User: Here is the target, a glutaredoxin family protein from Actinomadura logoneensis: MLGKPGCHLCDVAREVILRVVADEGVRFEERDITRDEELHREYWEQIPVTLVNGVQTDYWRVNEKRLRAAIAKRRS

And here is the starting antibody Fv: VH: QVQLVESGPGRVKPSQTLSLTCTVSGDSISNEDYLWNWIRQPAGKELEWIGRILGSGAAIYNPSLKSRVTISVDRSKNEFSLTLNSVTAADTAVYFCGREELYGGLGYWGQGTLVTVSS VL: AIQMTQSPSTLSASVGDRVTITCRASQDIFDELAWYQQKPGKAPKLLIYDADKLQSGVPTRFSGSGSGTEFTLTISSLQPDDFASYYCQQKGPESTFGRGTKVEIK

Where is the site?

Model: It spans helical residues H8, L9, V12, A13, V16, E45, K65, R66 and A69, strand residues D58 and Y59, and the loop from W60 to N63. Antibody residues are marked heavy or light and numbered sequentially along each chain; unmarked residues are the target's. All structures and binding outcomes here are computed, not measured.

User: Tag heavy I60A + Y103L against the starting design: better, worse or tie?

Model: Worse, as predicted. In CDR-H3, heavy Y103 lies against V12 and R61 and hydrogen-bonds to the V62 backbone, whereas leucine only grazes V12. In CDR-H2, alanine keeps the contact with W60 but loses Y59. Either loss could matter.

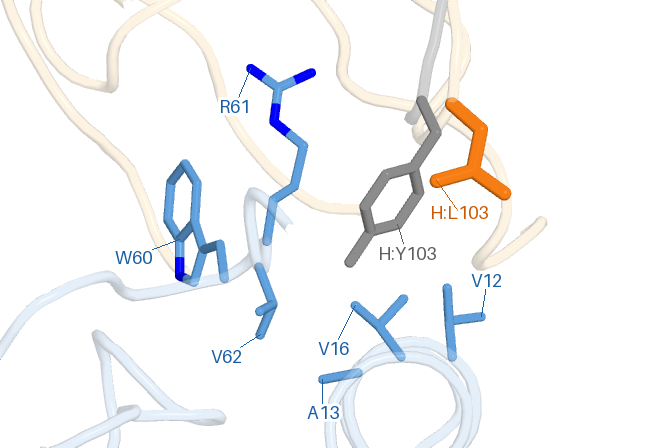
Heavy Y103L near V12, R61 and V62, with the old side chain gray, the new one orange and target residues blue. These views use one predicted model apiece and draw its polar contacts as dashes; the text goes by what most predictions agree on, which may be fewer bonds.

User: Consider heavy L35F. Does it raise, lower or preserve binding?

Model: It preserves predicted binding. This CDR-H1 leucine rests against W60. Phenylalanine does too and also reaches R61, but heavy L102 loses its packing there, so the changes may cancel.

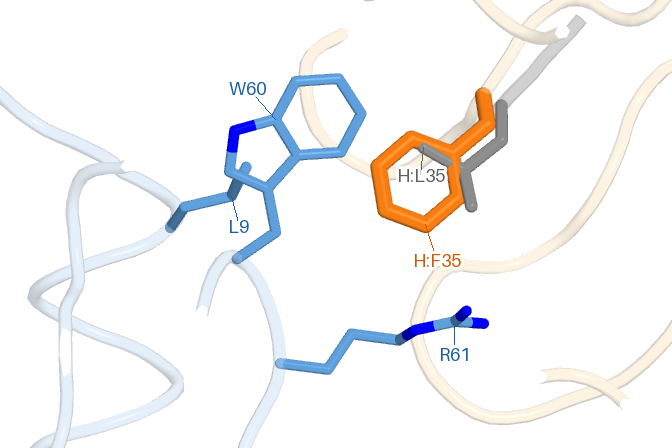
Heavy L35F with L9, W60 and R61.

User: Claim: heavy L54I + E100L and the running best bind about equally. True or false?

Model: True, in the prediction. Isoleucine loosens the CDR-H2 contact with L9 and W60, and leucine removes heavy E100's salt bridge to R61. Light E32 pairs with R61 instead, which may compensate.

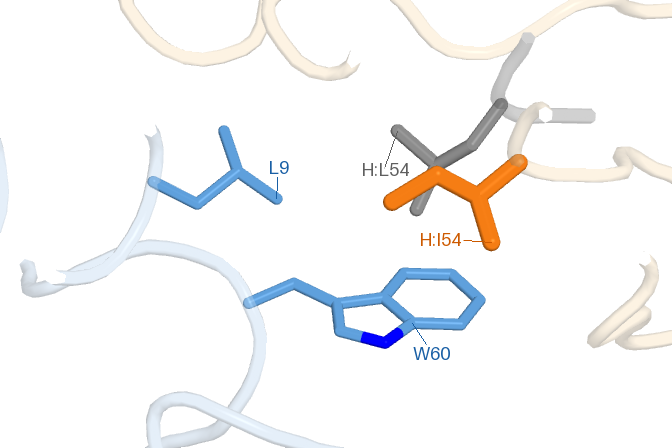
Heavy L54I beside L9 and W60.

User: Does heavy L102I make the antibody stick better?

Model: No, modelled binding stays roughly level. Isoleucine keeps this CDR-H3 position against L9 and R61 but loses the backbone hydrogen bond to R61. That arginine swaps heavy E100 for light D50, suggesting it can use different acidic partners.

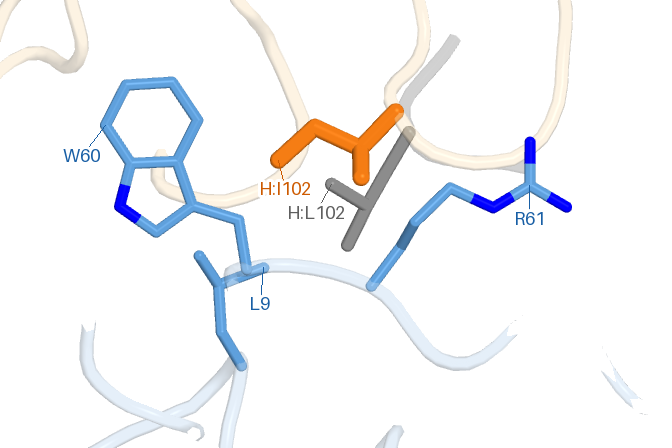
Heavy L102I with L9, W60 and R61.

User: Does light P93V do anything to binding?

Model: Not really; it is predicted to be neutral. Valine sits against Y59 from CDR-L3, as proline does. Light G92 gains a backbone hydrogen bond to R61, without evident benefit.

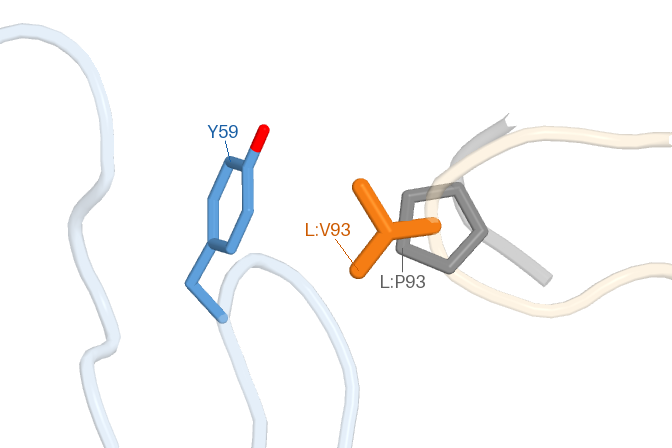
Light P93V next to Y59.

User: Does heavy A59L improve the fit at the interface?

Model: No, computed binding is about unchanged. Both alanine and leucine merely brush W60, so the added bulk in CDR-H2 seems to go unused.

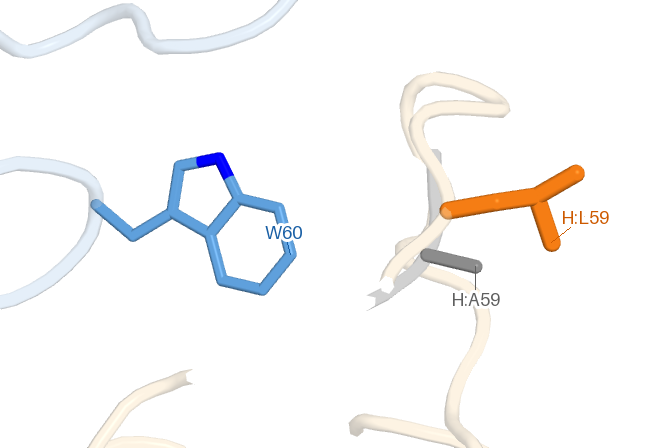
Heavy A59L near W60.

User: Is light F30N better, worse or a tie?

Model: Worse, by prediction. This CDR-L1 phenylalanine covers K65, R66 and A69, while asparagine makes only glancing contacts. Lysine and arginine have long hydrocarbon stems, which probably suit a ring better than a small amide. The starting design remains the running best.

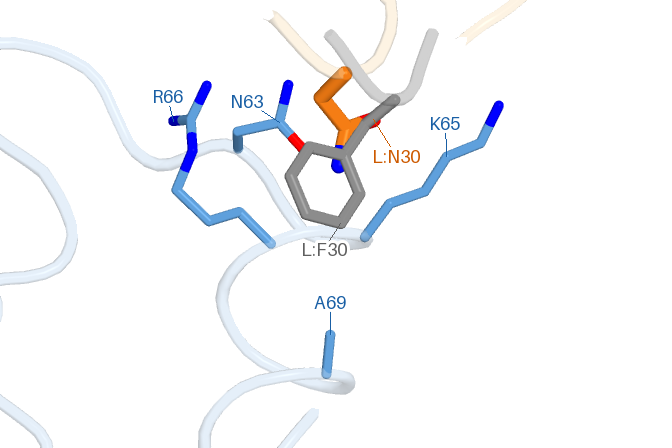
Light F30N with N63, K65, R66 and A69.

User: Does light P93Q raise, lower or preserve binding?

Model: It raises predicted binding and becomes the running best. Glutamine still lies against Y59, and light G92 gains a backbone hydrogen bond to R61. Valine brings both features too and only ties, so these contacts don't explain the gain.

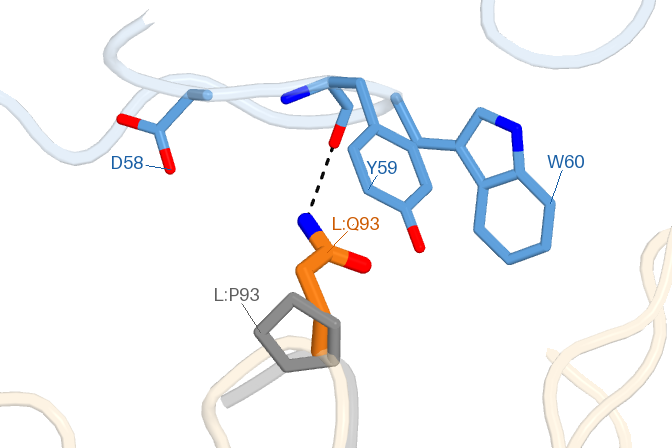
Light P93Q beside D58, Y59 and W60.

User: True or false: heavy D33S + light D31Y binds about as well as the new running best.

Model: False; it is predicted to bind worse. Serine loses heavy D33's hydrogen bond from CDR-H1 to H8. In CDR-L1, tyrosine gives up light D31's salt bridge to K65 and hydrogen bond to N63, though it touches both and bonds to the E64 backbone. The two effects cannot be separated here.

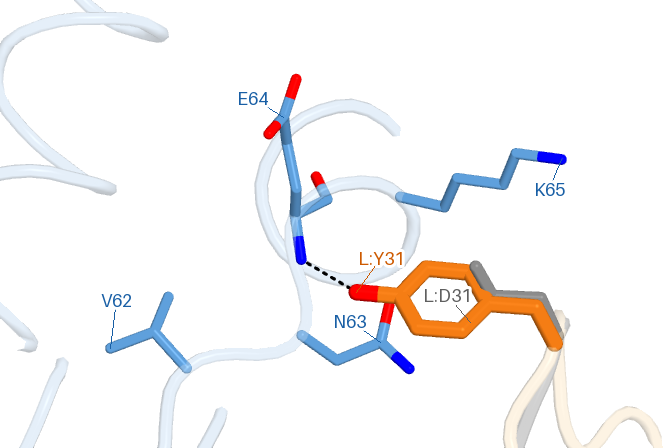
Light D31Y with V62, N63, E64 and K65.

User: Would heavy L54Y + A59L make it stick better?

Model: No, modelled binding gets worse. Tyrosine still contacts L9 and W60, the new leucine has no lasting contact, and heavy R52 comes off W60. Heavy A59L alone is neutral in the starting design, which hints at crowding by the tyrosine without establishing it.

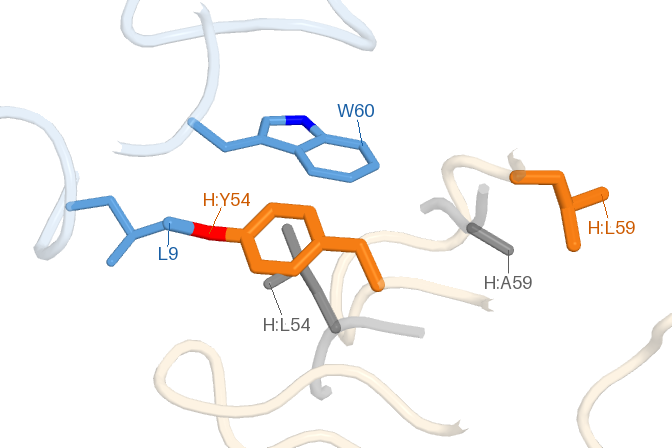
Heavy L54Y + A59L near L9 and W60.

User: Does heavy I60R + Y103T affect binding at all?

Model: Yes, it weakens it in the prediction. Arginine keeps the W60 contact and hydrogen-bonds to Y59, but threonine loses all of heavy Y103's hold on V12, R61 and V62. That loss may outweigh the new bond, although neither substitution is tested alone.

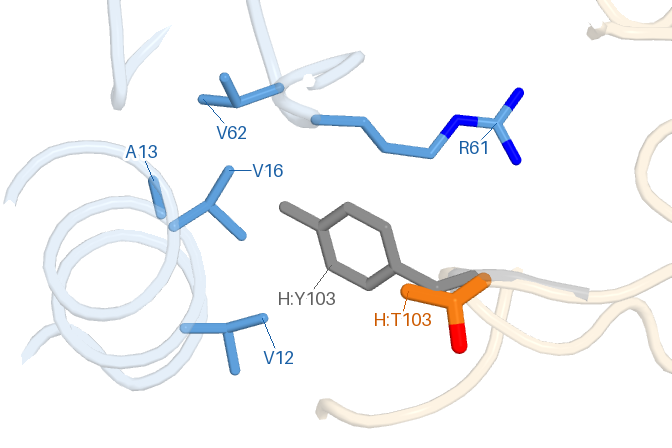
Heavy Y103T with V12, V16, R61 and V62.

User: Does light F30Y improve complementarity?

Model: No, predicted binding is essentially unchanged. Tyrosine loses A69 but still covers K65 and R66, consistent with the ring mattering there.

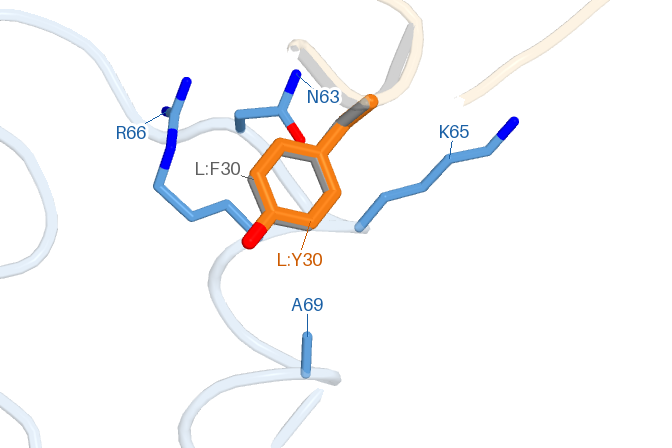
Light F30Y with K65, R66 and A69.

User: How would you tag light D31S: better, worse or tie?

Model: Worse, as computed. Serine still touches K65 but forms neither the salt bridge to it nor the hydrogen bond to N63. This single substitution suggests that the aspartate's polar contacts matter.

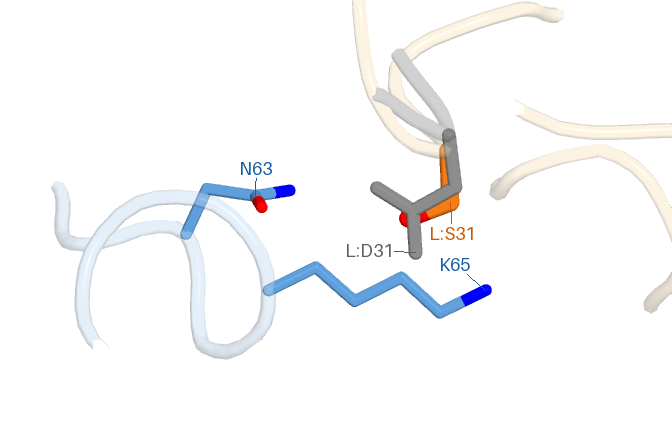
Light D31S beside N63 and K65.

User: Consider heavy D33L + Y103W. Does binding rise, fall or hold?

Model: Predicted binding falls sharply. Leucine touches H8 but cannot hydrogen-bond through its side chain. Tryptophan keeps V12 and R61 but, lacking tyrosine's hydroxyl, loses the bond to the V62 backbone. Hydrophobic contact apparently cannot replace these bonds, though each substitution's share is unknown.

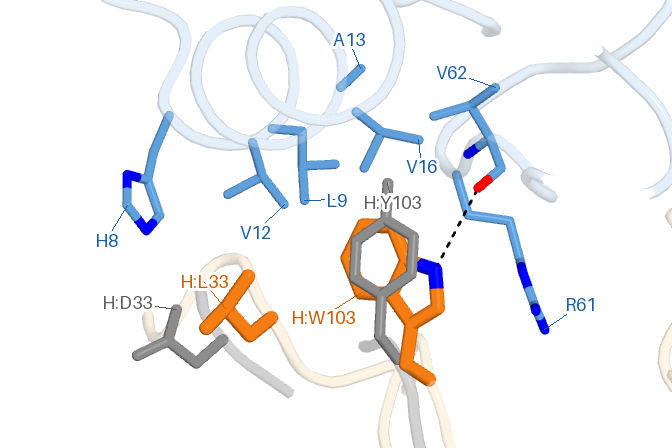
Heavy D33L + Y103W with H8, V12, R61 and V62.

User: Claim: heavy A58P + I60S binds about as well as the running best. True or false?

Model: False; it is predicted to bind better, and becomes the running best while retaining light P93Q. Proline keeps alanine's contact with W60, reaches E45 and may stiffen CDR-H2. Serine still touches W60 and adds a hydrogen bond to Y59. Either or both could be responsible.

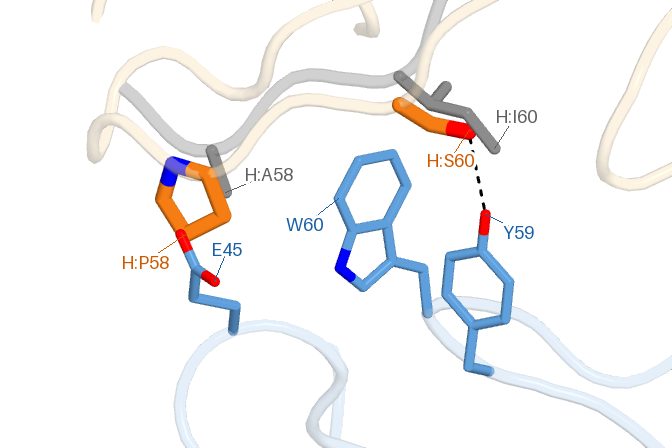
Heavy A58P + I60S with E45, Y59 and W60.

User: Does heavy L35K + light F30H make it stick better?

Model: No, modelled binding is much worse. Lysine still touches W60, but brings positive charge near R61, whose salt bridge to heavy E100 disappears. Histidine keeps K65 and R66 but loses A69. Charge repulsion and a smaller, more polar ring are both plausible causes.

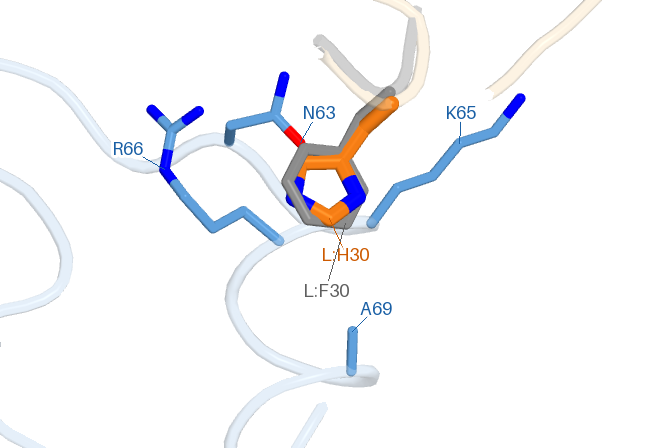
Light F30H with K65, R66 and A69.

User: Does heavy D33N + light F30Y do anything to binding?

Model: Not really; the prediction is neutral, so the running best stays. Asparagine keeps the hydrogen bond to H8, suggesting that charge is dispensable there. Tyrosine again covers K65 and R66 without reaching A69.

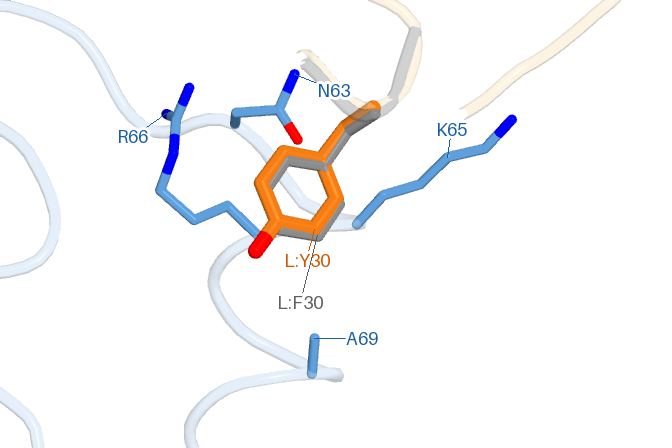
Light F30Y beside N63, K65, R66 and A69.

User: Which candidate is best overall?

Model: The one with heavy A58P + I60S + light P93Q: VH: QVQLVESGPGRVKPSQTLSLTCTVSGDSISNEDYLWNWIRQPAGKELEWIGRILGSGPASYNPSLKSRVTISVDRSKNEFSLTLNSVTAADTAVYFCGREELYGGLGYWGQGTLVTVSS VL: AIQMTQSPSTLSASVGDRVTITCRASQDIFDELAWYQQKPGKAPKLLIYDADKLQSGVPTRFSGSGSGTEFTLTISSLQPDDFASYYCQQKGQESTFGRGTKVEIK

It is predicted to bind far better than the starting design, with moderate confidence in the modelled interface.

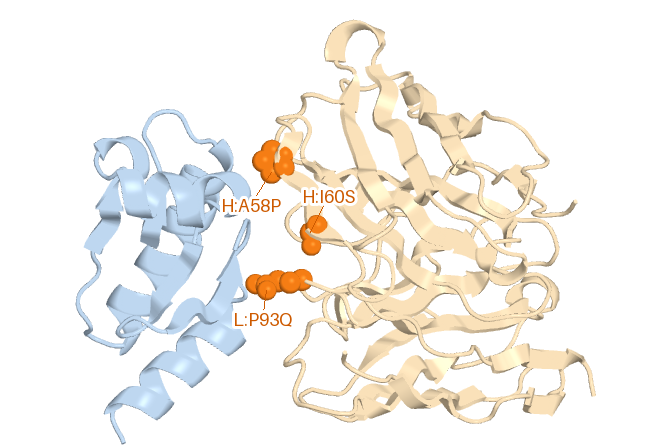
The final complex, with the target pale blue, the antibody pale orange and side chains that differ from the start as orange spheres.

User: So what does this target want from a binder?

Model: The predictions favor surrounding W60 and R61. Heavy L35 and L54 supply nonpolar packing on W60, and heavy L102 spans L9, V12 and R61. An acid pairs with R61, though it apparently need not be heavy E100. Heavy Y103 offers both a ring against V12 and a hydrogen bond to the V62 backbone.

Around that core, they favor phenylalanine or tyrosine at light 30 over K65 and R66, aspartate at light 31 for K65 and N63, and aspartate or asparagine at heavy 33 for H8. Near Y59 and W60, they favor light Q93 and the pair of heavy P58 and S60.

Avoid asparagine at light 30 and serine at light 31, each predicted to weaken binding alone. Be wary of replacing heavy Y103, losing the hydrogen bond to H8, or introducing heavy K35, heavy Y54 or light H30, although that evidence comes only from paired substitutions.